# A nanobody against the helical face of a RelE/StbE toxin

The site posed a problem of mixed chemistry: a binder had to cover a strip of aliphatic helical side chains and a tryptophan from a nearby strand, while accommodating the carboxylates around them. Nonpolar surface generally benefits from burial, whereas a charged group pays for any water it loses. The target was an mRNA interferase toxin of the RelE/StbE family, from a type II toxin-antitoxin system of Enterobacterales.

Target sequence: MQRVKWNETALSDLANIIDYLEQFSSTAGTRLLEKVVTVTESLSQFPLAHRSGRVKGTREIIVHSNYVVIYRVNHQHAEILRILHARQKYPPSEEEEPRTN

Starting nanobody: QLQLVETGGGLVKPGGSLRLSCVVSGFTVFITLMAWVRQAPGKELEWVSSINAIGRKIYYEDSVKGRFTISTDNAKNTLYLQMSSLKPEDTAVYYCARGTTSTSRRISEFEHWGQGTQVTVSS

Predicted complex (target, then binder):
């Protein structure tokens, strides 16, 4: 089974989204969190079950129509990279990208 | 294969301190509700403290407020309970557990449990 690892950016993304939703509905925040946990934990068994992402080498999980989980798979684990709102820019524009590959 | 393993228990004098650790594998501690629950000899399980997902809300049972601190370390995937000003009535087996919702505080709302670590507070 693959290990599932969260990078710090993805944890921050999730925290910000939940904080935003809880301003309007504690139920909405809880439901999203539970869905995110369920889908990301499934990556331990089915790391390649989701579509290829916009960024080469990544994959995407749509968590209902508004949120997307960005992850990649390497030798030892599935790594959660970002959680974005569907209308959020990704990747950042080339003028704003802080480093080259 | 979810595993929760508690360590850090032991014998301590009244007024002393201990830090309990719960090392977790199979899920990410930071994104789940985690709790400490204890069972004193001959007593029922008692919820002690919870930290909800993302560490945004922390709850304590009234008798431990100001003495116990729950926290997480995301890099180590570990839950902690820092206990200070320990009293003989804090003597119990301490378990870490994963909650089913972000507000779980009832024993029936915890799904996954460690094996426990003994804390004994005695002169």
């Amino acid at each position: 089974m693959q290990r599932v690892k969260w990078n710090e950016t993805a944890l921050s993304d999730l925290a910000n989204i939940i904080d935003y939703l809880e301003q309007f509905s504690s139920t909405a925040g809880t439901r999203l969190l539970e869905k995110v946990v369920t889908v990301t934990e499934s990556l331990s068994q089915f790391p390649l079950a989701h579509r290829s992402g916009r960024v080469k080498g990544t994959r995407e999980i749509i968590v209902h129509s508004n949120y997307v989980v960005i992850y990649r798979v390497n030798h030892q684990h599935a790594e959660i990279l970002r959680i974005l709102h569907a209308r959020q820019k990704y990747p950042p524009s080339e003028e704003e990208e802080p480093r080259t590959n | 294969q979810l595993q929760l393993v508690e360590t850090g228990g032991g014998l301590v004098k009244p007024g002393g301190s201990l830090r309990l650790s719960c090392v977790v594998s199979g899920f990410t501690v930071f994104i789940t509700l985690m709790a400490w629950v204890r069972q004193a000899p001959g007593k029922e399980l008692e919820w002690v403290s919870s930290i909800n997902a993302i560490g945004r809300k922390i709850y304590y049972e009234d008798s431990v407020k100001g003495r116990f601190t729950i926290s997480t370390d995301n890099a180590k995937n570990t839950l902690y309970l820092q206990m200070s000003s320990l009293k003989p009535e804090d003597t119990a087996v301490y378990y870490c557990a994963r909650g089913t919702t972000s507000t779980s505080r009832r024993i029936s709302e915890f799904e996954h449990w460690g094996q426990g670590t003994q804390v004994t507070v005695s002169s």

Residues are numbered sequentially along each chain, not by an antibody scheme. Every structure, and every judgment of stronger, weaker or unchanged binding, was computed rather than measured.

In the starting model, CDR1 lay against the target's Trp6, Leu11, Leu14 and Val37, CDR2 covered Leu14, Ala15, Ile18, Asp19 and Leu33, and CDR3 reached Thr30 and Glu41. Each mutant was made from, and compared with, the best design so far, called the parent. All substitutions were in the nanobody.

## 1. Arginine 56 to tyrosine, arginine 98 to lysine

Both arginines formed salt bridges with the target, Arg56 of CDR2 with Asp19 and Arg98 of CDR3 with Glu41. The computed call on replacing them was worse. No reliable pose emerged. Tyrosine lacks the charge and lysine has a shorter reach, so either bridge may have suffered.

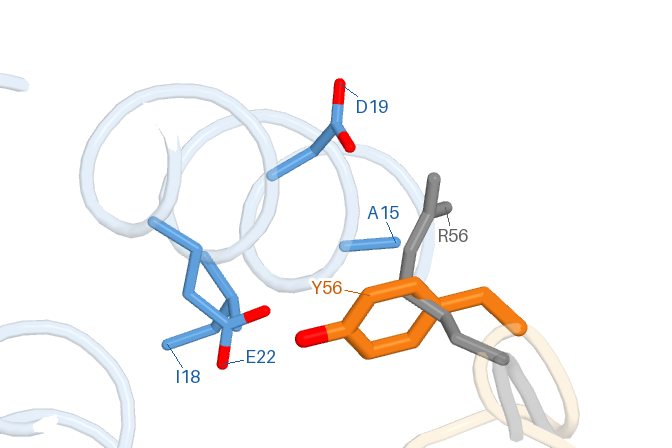
Arginine 56 (gray) to tyrosine (orange), with target residues Ala15, Ile18, Asp19 and Glu22 in blue. These views use one predicted model apiece and draw its polar contacts as dashes; the discussion ignores those that don't recur across predictions.

## 2. Phenylalanine 27 to tyrosine, arginine 98 to isoleucine

Phe27 in CDR1 only grazed the target's Glu41, the partner of Arg98. According to the prediction, these substitutions made the binder worse at holding the target. The complex could not be modelled with confidence. Isoleucine cannot pair with a carboxylate, but its effect was inseparable from that of the tyrosine.

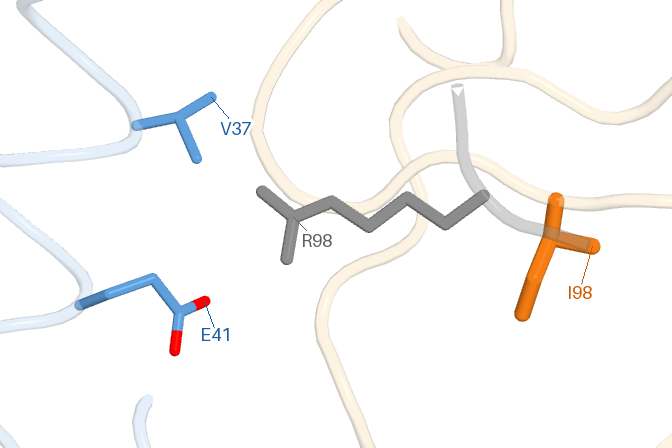
Arginine 98 to isoleucine, beside target Val37 and Glu41.

## 3. Isoleucine 54 to methionine, arginine 98 to asparagine

Ile54 in CDR2 rested on the target's Leu14, Ala15 and Ile18, while Arg98 held Glu41. Predicted affinity for this mutant was compromised, and its placement was uncertain. Methionine remains nonpolar, which made the lost charge the more obvious suspect, although either substitution could have contributed.

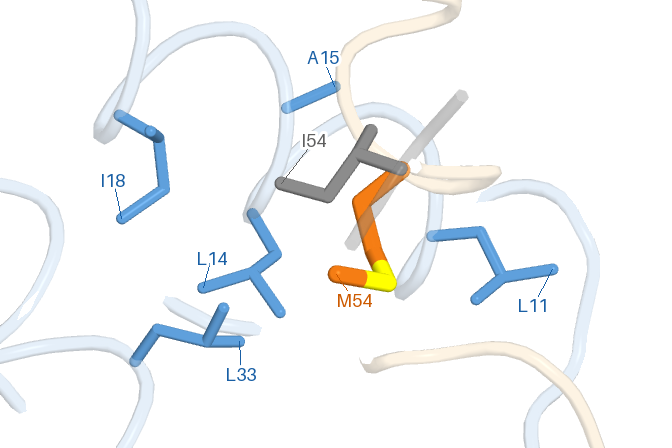
Isoleucine 54 to methionine, among target Leu14, Ala15, Ile18 and Leu33.

## 4. Isoleucine 54 to tryptophan

Here Ile54, seated on target Leu14, Ala15 and Ile18, was replaced alone. The computed call was no real difference, and the parent was retained. Trp54 kept Leu14 and Ala15 but exchanged Ile18 for Leu33, while the binder's Ile31 lost Leu14. The patch apparently accommodated a larger hydrophobic group, with gains and losses roughly cancelling.

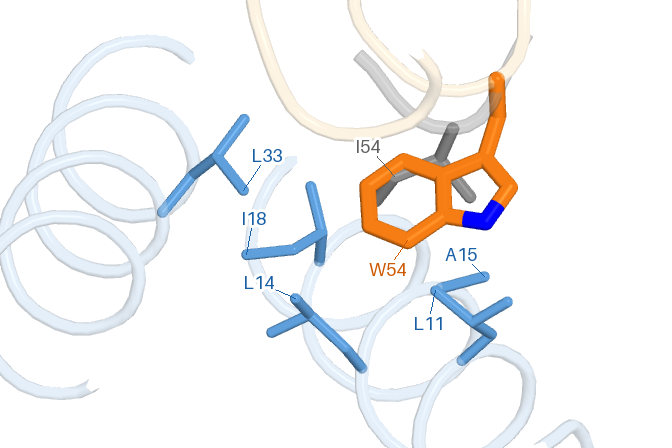
Isoleucine 54 to tryptophan, among target Leu14, Ala15, Ile18 and Leu33.

## 5. Threonine 28 to isoleucine, arginine 56 to serine

Thr28 in CDR1 leaned on the target's Trp6, and Arg56 paired with Asp19. The prediction had this mutant holding the target less well, with no dependable structure to inspect. Serine is short and neutral, so loss of the salt bridge was a plausible cause, though Ile28 could not be cleared.

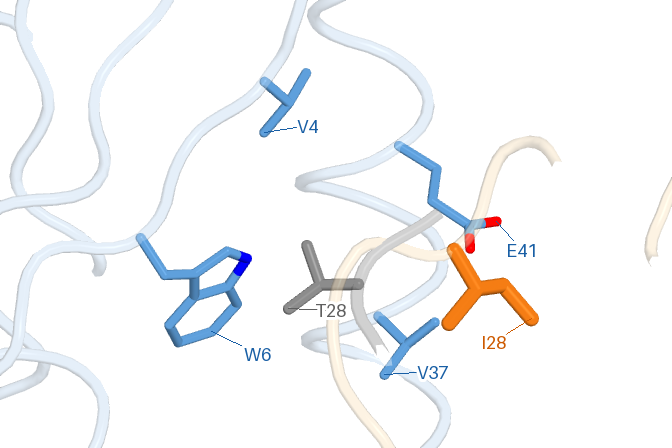
Threonine 28 to isoleucine, near target Val4, Trp6, Val37 and Glu41.

## 6. Isoleucine 31 to methionine, alanine 53 to valine

Ile31 in CDR1 sat among the target's Trp6, Leu14 and Val37, and Ala53 in CDR2 met Leu33. Modelled affinity was compromised, and the binding geometry was left unresolved. Since both replacements were nonpolar, the result suggested that shape mattered at one or both positions.

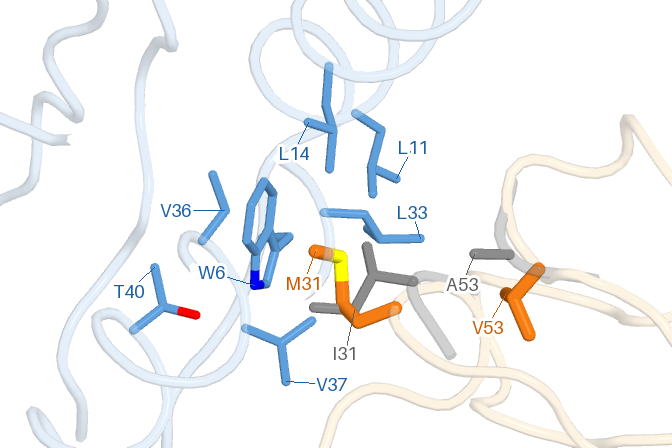
Isoleucine 31 to methionine and alanine 53 to valine, with target Trp6, Leu14, Leu33 and Val37.

## 7. Isoleucine 31 to asparagine

This time Ile31 was changed alone, in its niche between target Trp6, Leu14 and Val37. The predicted verdict was worse. No trustworthy pose was obtained. Asparagine is not much smaller, but burying its amide among nonpolar groups would probably cost hydrogen bonds to water with little in return.

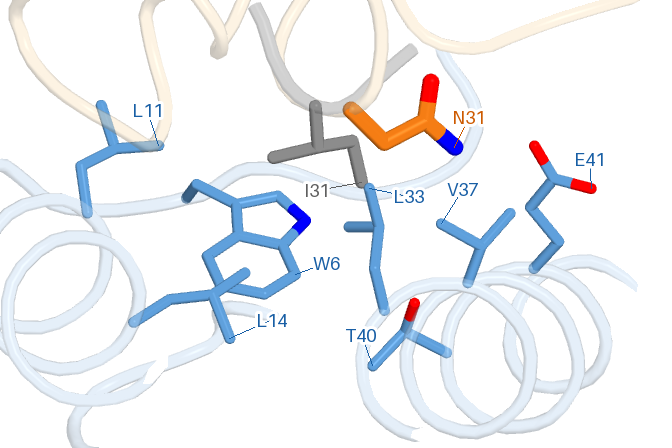
Isoleucine 31 to asparagine, with target Trp6, Leu11, Leu14 and Val37.

## 8. Phenylalanine 27 to tryptophan, isoleucine 31 to proline

Both substitutions fell in CDR1, where Phe27 brushed target Glu41 and Ile31 engaged Trp6, Leu14 and Val37. By the prediction, the pair weakened the binder's hold. The mutant could not be placed reliably. Proline restricts the backbone and tryptophan demands more room, so either might have distorted the loop.

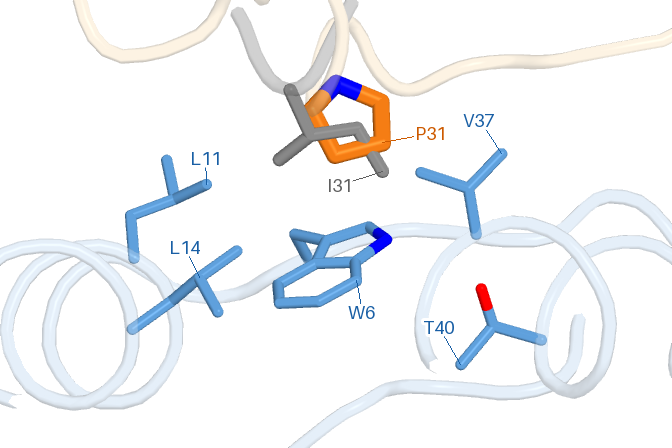
Isoleucine 31 to proline, near target Trp6, Leu14 and Val37.

## 9. Isoleucine 54 to glutamate, threonine 100 to arginine

Ile54 covered target Leu14, Ala15 and Ile18, whereas Thr100 in CDR3 had no persistent partner. Expected affinity was compromised, and no convincing complex formed in the calculation. A carboxylate on a hydrophobic patch, close to the target's Asp19, was the likelier liability, but Arg100 was not tested separately.

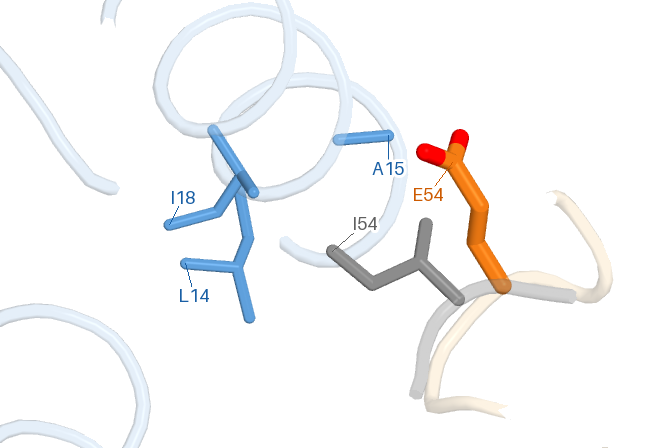
Isoleucine 54 to glutamate, superimposed on the parent's pose, with target Leu14, Ala15 and Ile18.

## 10. Serine 102 to valine

Ser102 in CDR3 made a hydrogen bond to the target's Thr30. The computed call on valine was better, and this mutant became the parent. Val102 nestled against target Thr30, Leu33 and Glu34 and made a backbone hydrogen bond to Glu34, although the binder's Ile31 lost Leu14. The added nonpolar packing and the backbone bond presumably outweighed the missing hydroxyl.

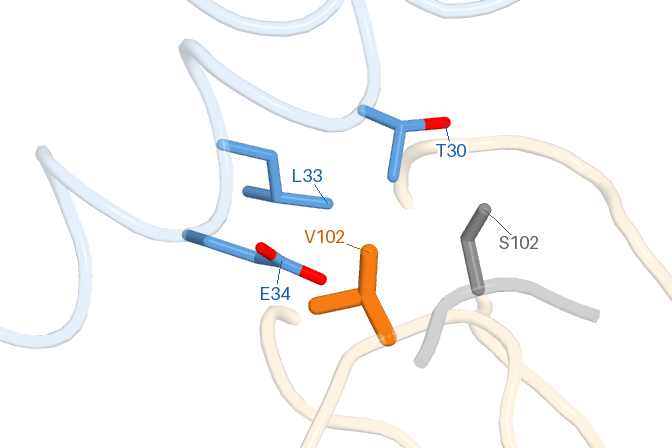
Serine 102 to valine, with target Thr30, Leu33 and Glu34.

## 11. Phenylalanine 27 to tyrosine

Phe27 made only marginal contact with target Glu41. According to the prediction, adding a hydroxyl made the binder far worse at holding the target, and no credible pose remained. So slight a contact did not explain the loss. The ring may have supported CDR1 from within, where a hydroxyl would fit poorly. The result also meant that mutant 2 could not be blamed simply on losing Arg98.

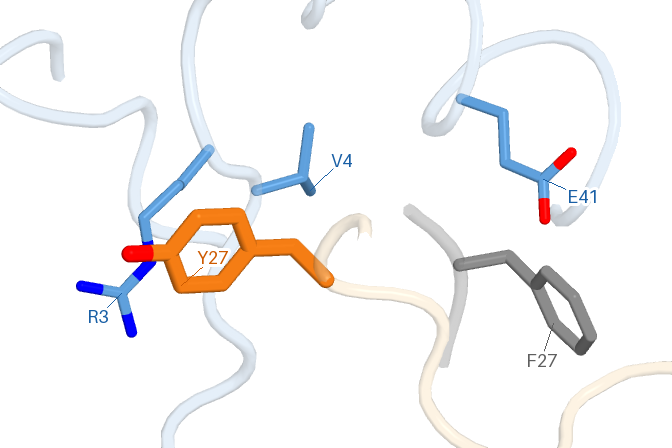
Phenylalanine 27 to tyrosine, superimposed on the parent's pose, with target Arg3, Val4 and Glu41.

## 12. Arginine 98 to asparagine, threonine 101 to asparagine

In CDR3, Arg98 bridged to target Glu41 and Thr101 lay against Glu34. Predicted affinity was compromised. Each asparagine scarcely reached its glutamate, and the binder's Glu111 now sat close to the target's Glu41. An attraction thus seemed to have given way to a repulsion, with looser packing at position 101 perhaps adding to the cost.

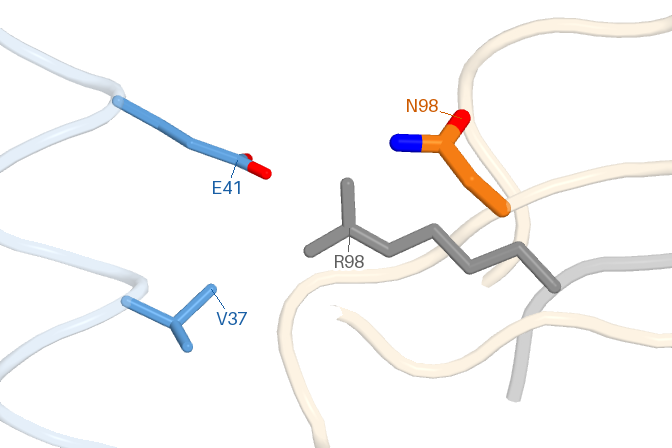
Arginine 98 to asparagine, beside target Val37 and Glu41.

## 13. Phenylalanine 27 to valine, phenylalanine 30 to leucine

Of these CDR1 rings, Phe27 skimmed target Glu41 and Phe30 rested on Leu11. The computed call was far worse. Val27 met Glu41, Leu30 kept Leu11, and the binder's Ala53 gained contact with Leu33. However, Ile31 parted from target Val37, Ile54 lost the Leu33 contact it had in this parent, and Val102 lost its backbone bond to Glu34. Such scattered losses suggested that one or both rings helped seat the whole binding surface.

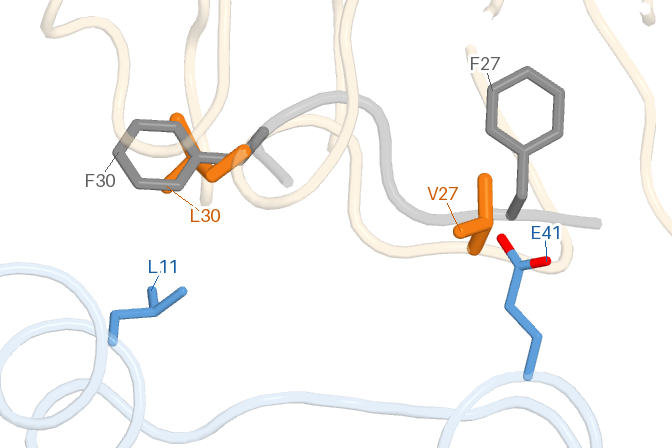
Phenylalanine 30 to leucine and phenylalanine 27 to valine, with target Leu11 and Glu41.

## 14. Threonine 32 to asparagine, asparagine 52 to leucine

Thr32 in CDR1 was just within reach of target Val37 and Glu41, as Asn52 in CDR2 was of Leu33. The prediction had this mutant holding the target better, and both substitutions were carried forward. Asn32 remained peripheral, while Leu52 packed against Leu33. That hydrophobic contact was the likelier source of the gain, although neither substitution was tested alone.

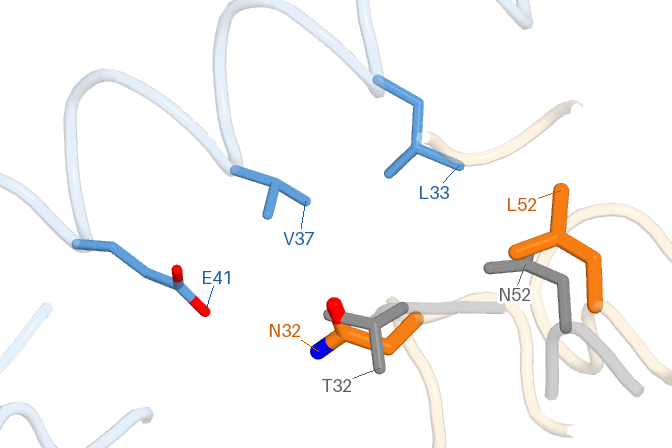
Threonine 32 to asparagine and asparagine 52 to leucine, with target Leu33, Val37 and Glu41.

## 15. Glycine 55 to leucine, arginine 56 to valine

In CDR2, Gly55 lightly touched target Glu22 and Arg56 paired with Asp19. Modelled affinity was compromised. Leu55 found the target's Ile18 and Leu33, but Val56 made no lasting contact, and the binder's Lys57 lost its salt bridge to Glu22. The extra packing apparently could not repay the lost charge pairs, and removing glycine may also have strained the turn.

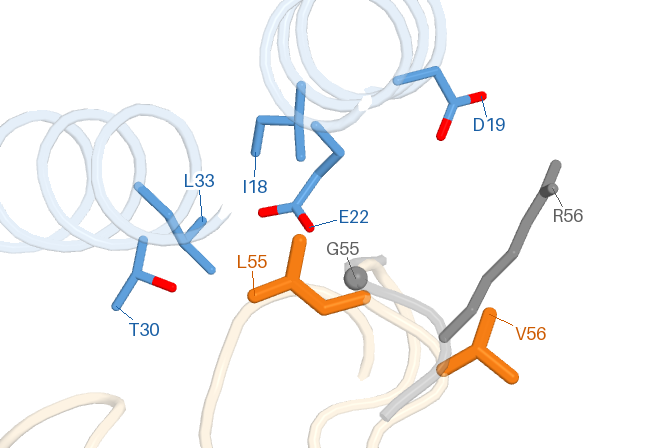
Glycine 55 to leucine and arginine 56 to valine, with target Ile18, Asp19, Glu22 and Leu33.

## 16. Asparagine 32 to threonine, threonine 100 to lysine

Asn32 grazed target Val37 and Glu41, and Thr100 had no consistent contact. The predicted verdict was better, making this mutant the parent. The restored Thr32 had no regular partner, Lys100 just reached target Glu34, and the binder's Ile54 lost Ile18. These contacts hardly explained the gain. An added positive charge near an acidic surface may have helped, but so may the reversion.

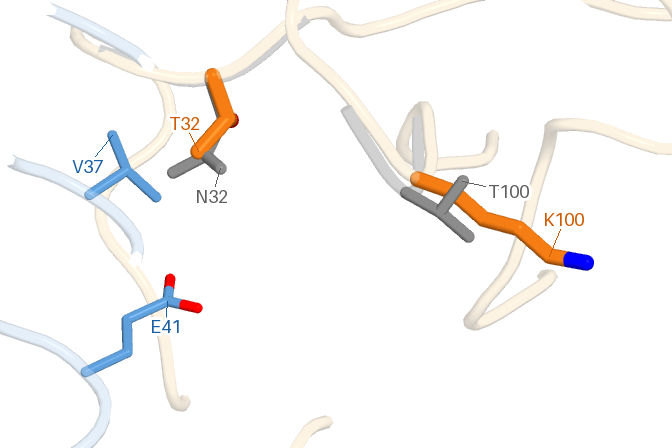
Asparagine 32 to threonine and threonine 100 to lysine, with target Val37 and Glu41.

## 17. Threonine 28 to valine, arginine 98 to leucine

In this parent Thr28 only brushed target Trp6 and Leu11, while Arg98 still bridged to Glu41. According to the prediction, the substitutions loosened the binder's hold. Val28 settled against Trp6 and the binder's Phe30 gained Ala15, but Leu98 did not engage the target. Again, added nonpolar contact seemed a poor exchange for a salt bridge.

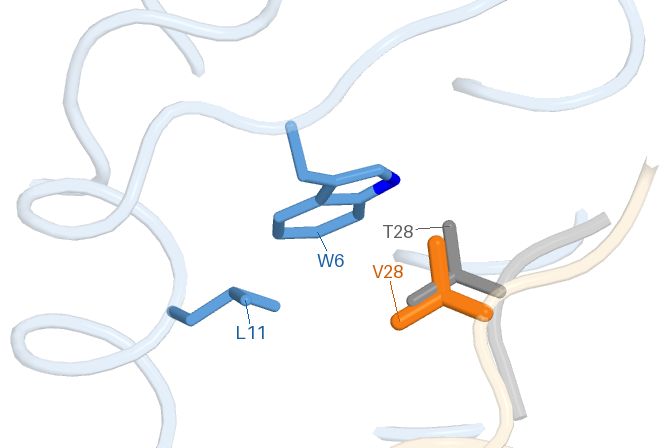
Threonine 28 to valine, beside target Trp6 and Leu11.

## 18. Isoleucine 54 to serine

Ile54 now lay across target Leu14, Ala15 and Leu33. Predicted affinity with serine was severely compromised. Ser54 made no sustained contact, the nanobody shifted, and its Arg56 came against target Ala15. Taken with the earlier tolerance of tryptophan, this suggested that hydrophobic bulk here anchored CDR2.

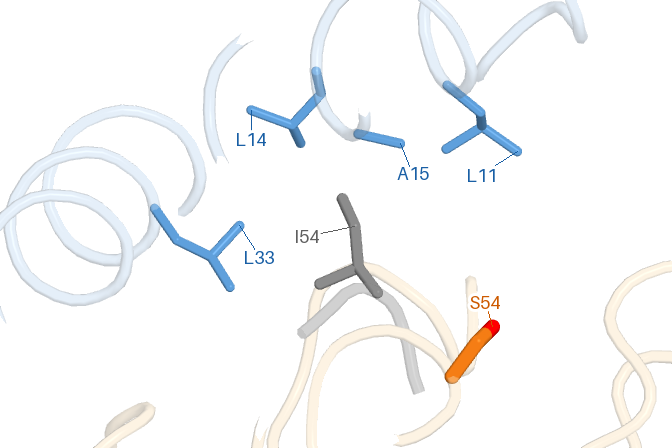
Isoleucine 54 to serine, with target Leu11, Leu14, Ala15 and Leu33.

## 19. Isoleucine 54 to tryptophan, arginine 98 to tyrosine

Ile54 occupied the target's Leu14, Ala15 and Leu33 patch, and Arg98 paired with Glu41. The computed call was far worse, with no reliable pose. Tryptophan alone had made little difference in mutant 4, which pointed toward Tyr98. The parent had changed since then, however, and Leu52 and Val102 might have left less room for an indole.

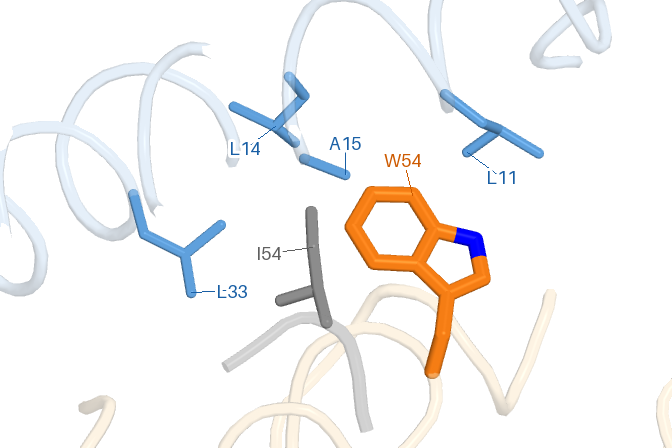
Isoleucine 54 to tryptophan, with target Leu11, Leu14, Ala15 and Leu33.

## What this target wants from a binder

The best design was mutant 16, predicted to bind far better than the start and modelled with a confident interface. It retained asparagine 52 to leucine, threonine 100 to lysine and serine 102 to valine.

Final sequence: QLQLVETGGGLVKPGGSLRLSCVVSGFTVFITLMAWVRQAPGKELEWVSSILAIGRKIYYEDSVKGRFTISTDNAKNTLYLQMSSLKPEDTAVYYCARGKTVTSRRISEFEHWGQGTQVTVSS

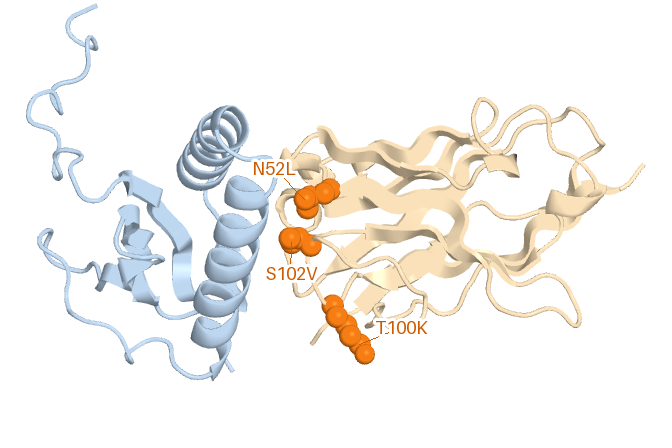
The final complex, with the target pale blue, the nanobody pale orange and the side chains that differ from the start as orange spheres.

The predictions favored a hydrophobic center, with the binder's Phe30 on target Leu11, Ile31 between Trp6 and Val37, and a substantial nonpolar side chain at position 54 over Leu14, Ala15 and Leu33. The binder's Leu52 and Val102 extended that cover around Leu33, while Thr101 and a backbone hydrogen bond from Val102 engaged Glu34. The evidence was cleanest at positions 31, 54 and 102, each of which was changed alone.

Around this center, they favored positive side chains facing the target's acids: Arg56 with Asp19, Lys57 with Glu22 and Arg98 with Glu41, perhaps assisted by Lys100 near Glu34. Every mutant lacking either arginine was predicted to bind worse, though each also carried another substitution.

The predictions argued against small or polar residues on the hydrophobic patch, against trading salt bridges for extra packing, and against altering the binder's Phe27, where even an added hydroxyl was costly despite the ring's slight contact with the target.